Target, ciliary dynein intermediate chain 2 from Orbiculariae (possibly a single domain): MGLIHRGSFNDKRCNATYLEHRSQVHRVHWNHLHPRVFLSCAEDYTIQIWDHTERYSIFEFFFENEVKDVAWAPFSSTLFAAISGNAIVSVFDLAVDKIEAIGTFTCYTPKQEISLTHLTFHPMKPVLIVGDDRGSVILLKLSPNLRSSLKTMETLDRPKFLAGEIDKMDKLLTAAKVQSAPLT

Starting minibinder, 63 residues: MKKIVTVRVRWSDPDGDEEFDIKLVFEVPDDEDVDFEVEDYEVDDDGDKNQLEVVAIVRPRRR

Structure prediction before any mutation:
Amino acid sequence: MGLIHRGSFNDKRCNATYLEHRSQVHRVHWNHLHPRVFLSCAEDYTIQIWDHTERYSIFEFFFENEVKDVAWAPFSSTLFAAISGNAIVSVFDLAVDKIEAIGTFTCYTPKQEISLTHLTFHPMKPVLIVGDDRGSVILLKLSPNLRSSLKTMETLDRPKFLAGEIDKMDKLLTAAKVQSAPLT
Amino acid sequence: MKKIVTVRVRWSDPDGDEEFDIKLVFEVPDDEDVDFEVEDYEVDDDGDKNQLEVVAIVRPRRR
């Protein structure tokens, strides 16, 4: 498995458990914009975010239910989404919150017995596309605060946009590594 | 054998004064009489509370 094992956070709020997936890894998804970053999810109810040059995961997200699919947004280095439980969609932005989802939506109640199966982002629009086990597709619009990244992508040339997104993620990676490093 | 069914979903985006036009492509077995029903939702620009908002649900419909 492409996973590194757990640990504990070293500060008050961000006492991180240095986590390795304890079961089979279901998905690995490389960041579209940052060349070193990827995420993984597995049967252990976690999503872990990695810098491939580091031995340990940088960010960890814990779910109360199985994570069924996960993907990075193609227009932001820090934005990703996941489906969990029977019908829960969660959106995360590391630039906004490193611990909790910034938005959630429950597509179906447990009583309906319909499960989400796949998710993907639209490449150019702030839209999440979610499939279920009945063959239906749900289109979710992401909030307006995500449009600045899309507008920047449309207005800057590709190299400048990419450099900015890489820098945005690099700042988060550096900050997380300093906070998580044990004092020796 | 499979046939291709294309479904287009369009909505006006109040936040950007834009129209969105999303094309979904489905592969359906030739021996099934399946079409797709689009249920459109009103899109609200009240975005502080609406990080995720349903625009449409596209459902297969058997005939």

The site centers on a target strand running through Val137, Leu139 and Lys141, which pairs with the binder's fifth strand by backbone hydrogen bonds. On one side lies a hydrophobic patch including the target's Val89, Val91, Phe105 and Leu140. On the other, its Val127 and Leu139 sit near the positively charged Lys125, Lys141 and Arg147.

All structures and binding outcomes here are computed, and none has been measured. Each mutant is built on, and compared with, the best design so far, called the incumbent.

## Mutant 1: G16W and L52W

The binder's loop residue Gly16 has no steady contact, while its fifth-strand Leu52 rests on the target's Val89, Val91, Thr104 and Phe105. Where does this double tryptophan mutant land relative to the incumbent?

Prediction: Below it. Trp16 spreads over the target around Pro144 and Arg147, while Trp52 gives up Val89 and Thr104 for Leu140 and Leu142. The patch may suit a smaller side chain, though either replacement could be responsible.

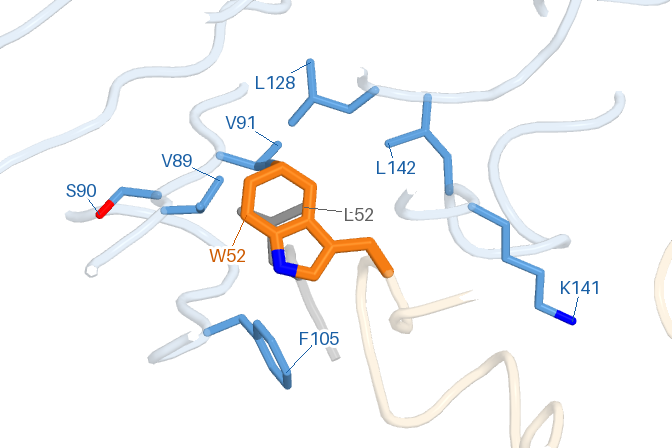
L52W near the target's Val91, Phe105 and Leu142, with the old side chain gray, the new one orange and target residues blue. Only one of the repeated predictions is pictured each time, with dashes for its possible hydrogen bonds; a bond that most other predictions lack is treated as absent in the text.

## Mutant 2: L24I and V55L

The binder's second-strand Leu24 touches the target's Val137, and its fifth-strand Val55 lies against Leu139 and Lys141. What is the expected outcome of these replacements?

Prediction: Probably unchanged binding. Ile24 adds the target's Leu139, and Leu55 trades Lys141 for Val127 while keeping its backbone bond. Similar hydrophobic side chains seem to cover this face about equally well.

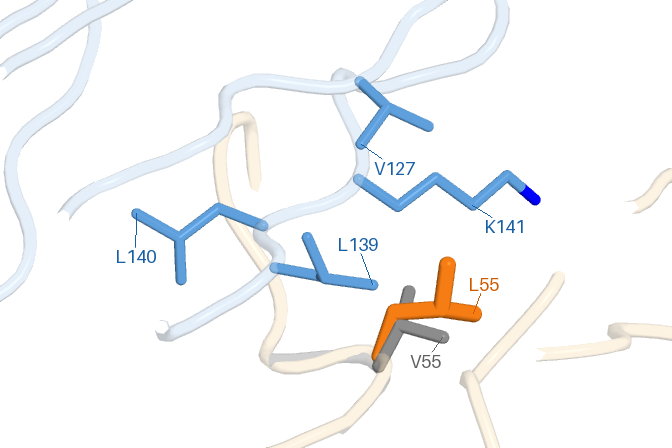
V55L beside the target's Val127, Leu139 and Lys141.

## Mutant 3: G16L and I22L

The binder's Gly16 makes no lasting contact, and its second-strand Ile22 meets the target's His122. Say we engineer leucine into both. Gain, loss, or no real change in binding?

Prediction: No real change. Leu16 reaches the target's Arg147, and Leu22 moves from His122 to Leu139. Extra contact from the loop brings no evident benefit.

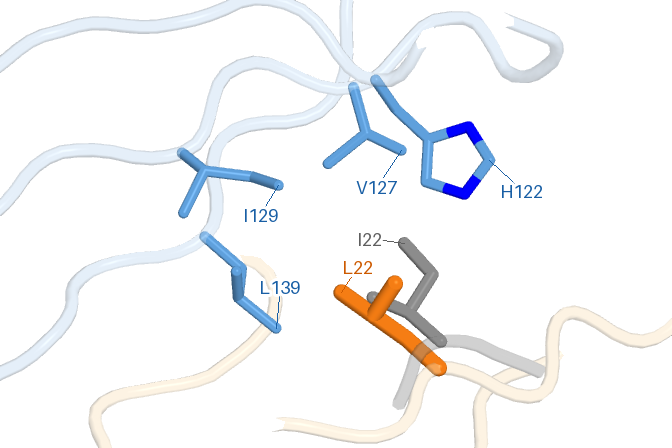
I22L with the target's His122, Val127, Ile129 and Leu139.

## Mutant 4: Q51I and L52W

The binder's loop residue Gln51 touches the target's Gly103 and hydrogen-bonds to Ser143, and its Leu52 occupies the hydrophobic patch. Where does this mutant land against the incumbent?

Prediction: Below it. Ile51 gains the target's Ile102 and Leu146 but retains only the backbone bond to Ser143. Trp52 contacts more of the patch than leucine does, yet both mutants carrying it fall behind. That suggests a poor fit for the large ring, although it is never tried alone.

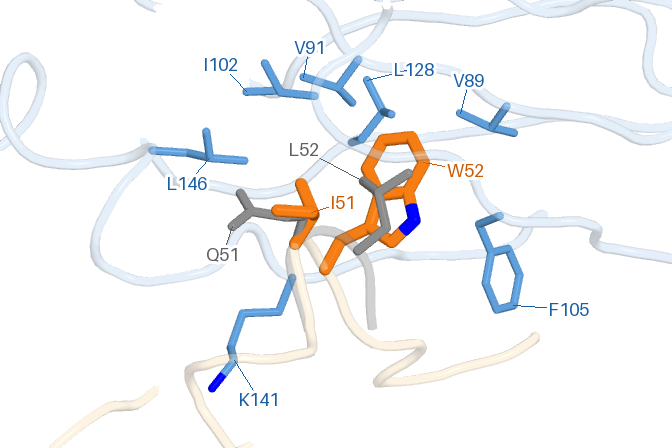
L52W and Q51I among the target's Val89, Val91, Ile102, Phe105 and Leu146.

## Mutant 5: I22E and V34D

The binder's Ile22 leans on the target's His122, while its third-strand Val34 has no steady partner on the target. What should we expect from making both acidic?

Prediction: Probably much weaker binding. Glu22 forms a salt bridge with the target's Lys125, Asp34 stays clear, and the binder loses packing from Val9 to Leu139 and from Leu24 to Val137. Charge at 22 may disturb the hydrophobic face, or aspartate, a poor strand former, may unsettle the binder's fold.

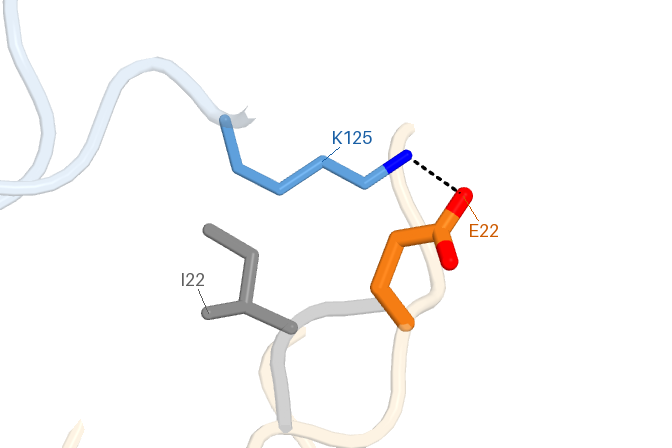
I22E and the target's Lys125, with the old binder laid onto the new pose.

## Mutant 6: I22M and G47A

The binder's Ile22 again starts against the target's His122, and its loop residue Gly47 has no stable contact. Suppose we make both replacements. Does binding rise, fall or hold?

Prediction: It holds. Met22 keeps the target's His122 and adds Leu139, while Ala47 only grazes Ser143, Pro144 and Asn145. Position 22 appears to accept various hydrophobic shapes.

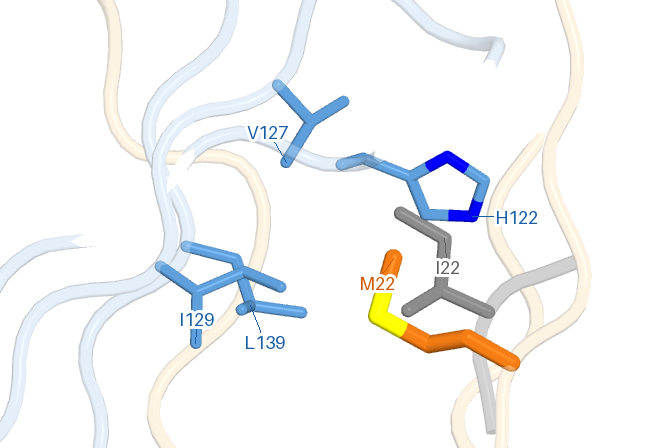
I22M near the target's His122, Val127, Ile129 and Leu139.

## Mutant 7: D15T and I57N

The binder's loop residue Asp15 forms a salt bridge with the target's Lys141 and touches Pro144. Its fifth-strand Ile57 sits on Ile138. Where does this mutant land?

Prediction: Far above the incumbent, which it replaces with both changes carried forward. Thr15 keeps the target's Pro144 but loses the salt bridge, and Asn57 merely brushes Val137 and Ile138. Elsewhere, the binder's Val7 takes over from Val9 on Leu139, Trp11 reaches Pro126 and Asp13 settles against Lys141. The contacts do not readily explain so large a gain.

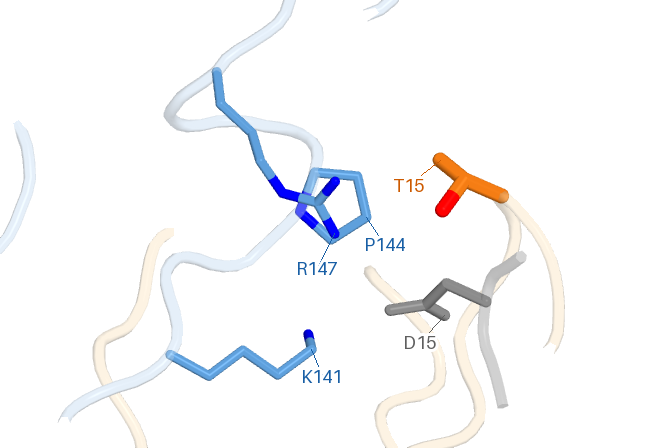
D15T beside the target's Lys141, Pro144 and Arg147.

## Mutant 8: E53H and N57I

The binder's fifth-strand Glu53 makes a backbone bond with the target's Lys141, and its Asn57 skims Val137 and Ile138. What is the expected outcome of adding histidine and restoring isoleucine?

Prediction: Probably improved binding, so this becomes the incumbent, retaining Thr15. His53 keeps the backbone bond, and Ile57 packs against the target's Ile138 again. That hydrophobic contact may help, but its effect cannot be separated from that of E53H. The design evidently does not need Asn57 to stay ahead.

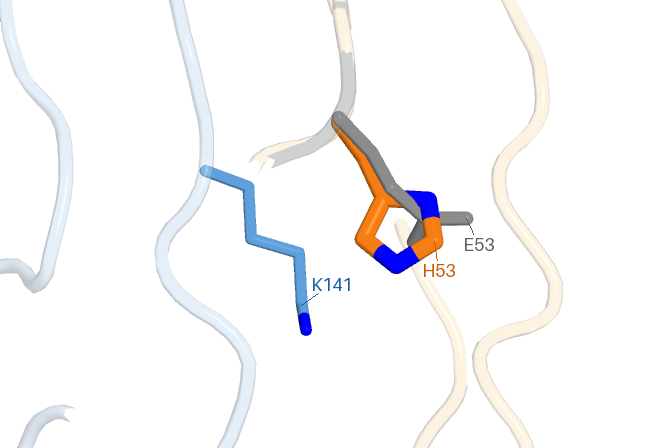
E53H next to the target's Lys141.

## Mutant 9: F20E and I57L

The binder's second-strand Phe20 lies along the target's Lys125, and its Ile57 meets Ile138. Say we engineer in this pair. Gain, loss, or no real change?

Prediction: Loss. Glu20 forms a salt bridge with the target's Lys125, while Leu57 makes only glancing contact around Ile138. An exposed charge pair may be a poor substitute for an aromatic ring against lysine's hydrocarbon stem, though looser packing at 57 could also matter.

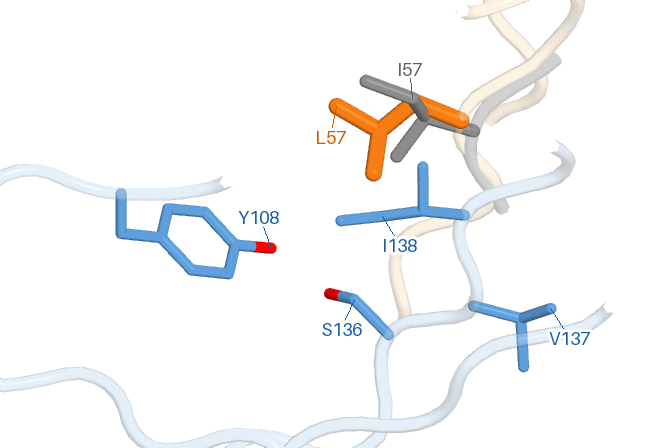
I57L with the target's Tyr108, Ser136, Val137 and Ile138.

## Mutant 10: E18D and L52I

The binder's second-strand Glu18 now pairs with the target's Lys125, and its Leu52 touches Val89, Val91, Thr104, Phe105, Leu142 and Leu146. Where does this mutant stand relative to the incumbent?

Prediction: On par. Asp18 preserves the salt bridge, and Ile52 exchanges the target's two valines for Gly103 and Leu140. The patch seems content with another aliphatic side chain of leucine's size.

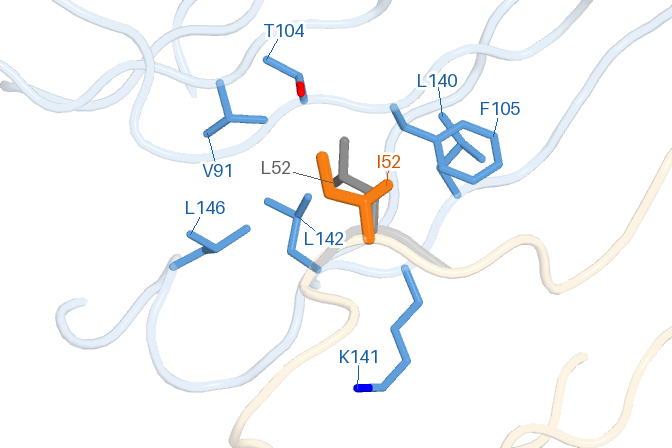
L52I among the target's Thr104, Phe105, Leu140 and Leu142.

## Mutant 11: F20A and L52E

The binder's Phe20 rests on the target's Lys125, and its Leu52 fills the hydrophobic patch. What outcome is expected from these replacements?

Prediction: Probably diminished binding. Ala20 still reaches the target's Lys125, but Glu52 keeps only Val91 and Leu142, and the binder's nearby loop loses hydrogen bonds to Ser143 and Asn145. A carboxylate is costly to bury among nonpolar groups, and removing the ring at 20 may add to the cost.

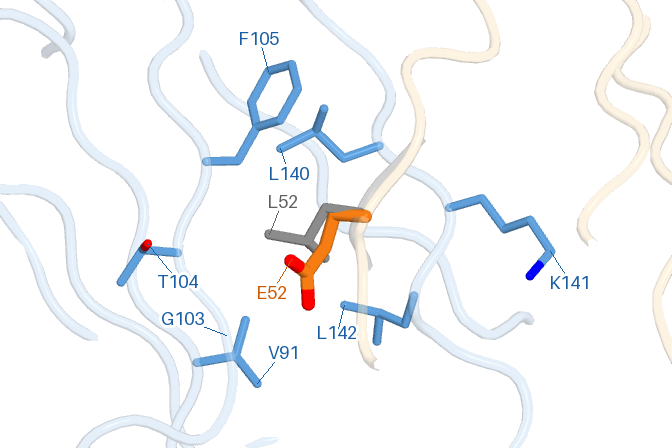
L52E near the target's Val91, Phe105 and Leu142.

## Mutant 12: F26Q and H53I

The binder's second-strand Phe26 contacts the target's Val137, and its His53 bonds to the backbone of Lys141. If we introduce both replacements, does binding gain, lose or stay level?

Prediction: It stays level. Gln26 only lightly touches the target's Gly135 and Val137, and Ile53 keeps the backbone bond. Neither the ring at 26 nor histidine itself at 53 appears essential.

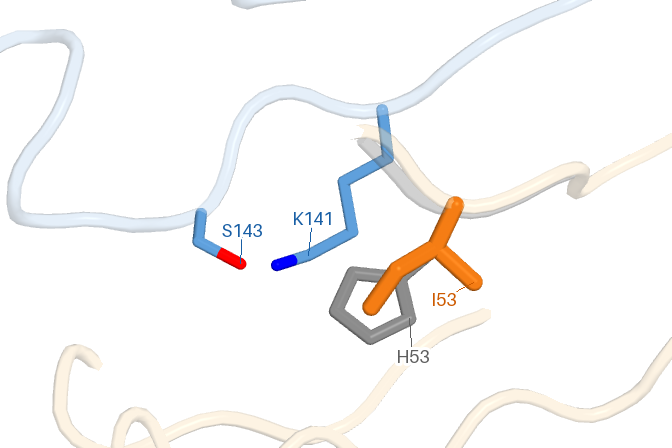
H53I beside the target's Lys141 and Ser143.

## Mutant 13: L52K and I57T

The binder's Leu52 sits in the hydrophobic patch, and its Ile57 lies on the target's Ile138. Where does this mutant land against the incumbent?

Prediction: Far below it. Thr57 still meets the target's Ile138, but Lys52 retains only Val91 and Phe105, and the binder's Glu18 loses its salt bridge to Lys125. Together with the Glu52 mutant, this suggests the patch disfavors either charge, though Thr57 may contribute.

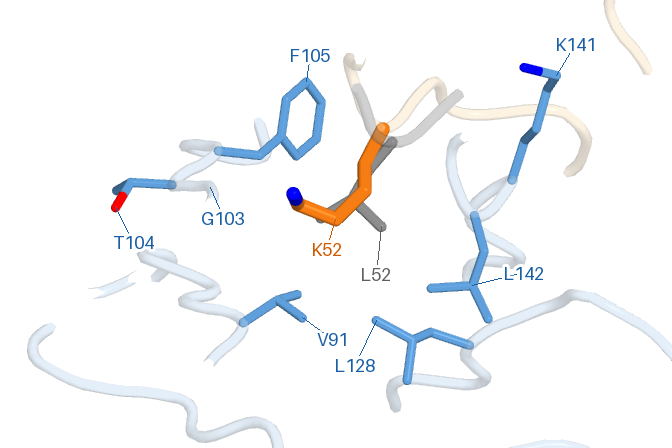
L52K with the target's Val91, Thr104, Phe105 and Leu142.

## Mutant 14: N50Y and V54I

The binder's loop residue Asn50 hydrogen-bonds to the backbone of the target's Ile102 and touches Leu146. Its fifth-strand Val54 contacts Phe105, Ile138 and Leu140. What is the expected outcome here?

Prediction: Probably unchanged binding. Tyr50 swaps the hydrogen bond for packing on the target's Ile102 and Asn145 while keeping Leu146, and Ile54 holds Phe105 and Leu140 but loses Ile138. These exchanges may roughly balance.

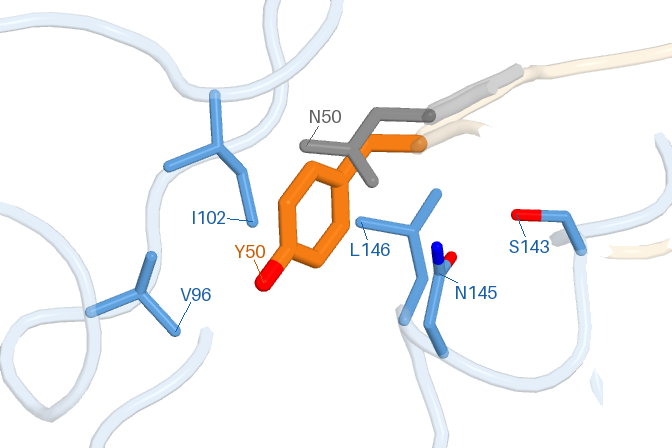
N50Y near the target's Ile102, Asn145 and Leu146.

## Mutant 15: F20D and V54Q

The binder's Phe20 lies against the target's Lys125, and its Val54 nestles among Phe105, Ile138 and Leu140. Say we engineer in both replacements. Gain, loss, or no real change?

Prediction: Loss. Asp20 forms a salt bridge with the target's Lys125, but the binder's Glu18 loses its own. Gln54 keeps valine's neighbors and hydrogen-bonds to the backbone of the target's Tyr108, which may not repay placing an amide in nonpolar surroundings. Every mutant lacking Phe20 falls behind, though each carries another replacement.

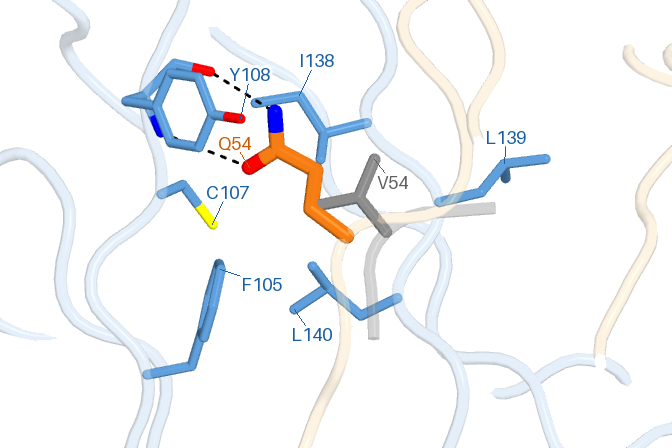
V54Q among the target's Phe105, Tyr108, Ile138 and Leu140.

## What the target wants

The best design is mutant 8, which differs from the start by D15T and E53H and is predicted to bind far better, with a confidently modelled interface.

Its sequence: MKKIVTVRVRWSDPTGDEEFDIKLVFEVPDDEDVDFEVEDYEVDDDGDKNQLHVVAIVRPRRR

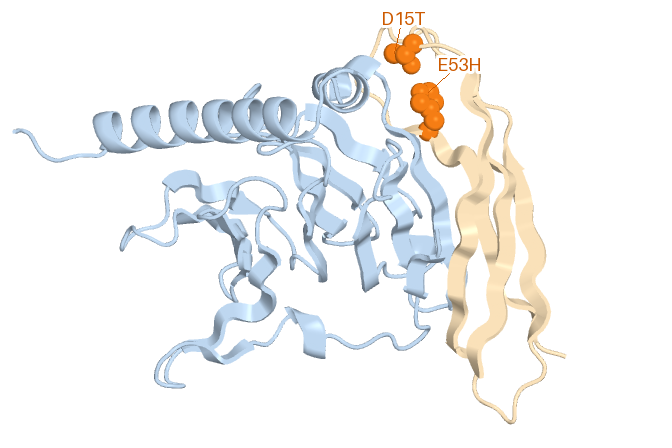
The final complex, with the target pale blue, the binder pale orange and side chains that differ from the start as orange spheres.

The predictions favor a binder whose fifth strand pairs with the backbone of the target's Val137, Leu139 and Lys141. Along that strand, they favor leucine or isoleucine at 52 and valine or isoleucine at 54, both facing the patch around the target's Phe105. The best design also has Ile57 on the target's Ile138, while position 53 bonds through its backbone and accepts histidine or isoleucine.

Across the strand, the predictions favor hydrophobic side chains at binder positions 22, 24 and 55, with Phe20 and an acidic residue at 18 against the target's Lys125. In the loop, they lean toward Thr15 on the target's Pro144, with the binder's Asp13 pairing with Lys141 and Arg147.

They argue against charge or tryptophan at binder position 52, glutamine at 54, and trading the hydrophobic residues at 20 or 22 for salt bridges. Because all replacements come in pairs, these preferences are inferences, best supported where several mutants agree.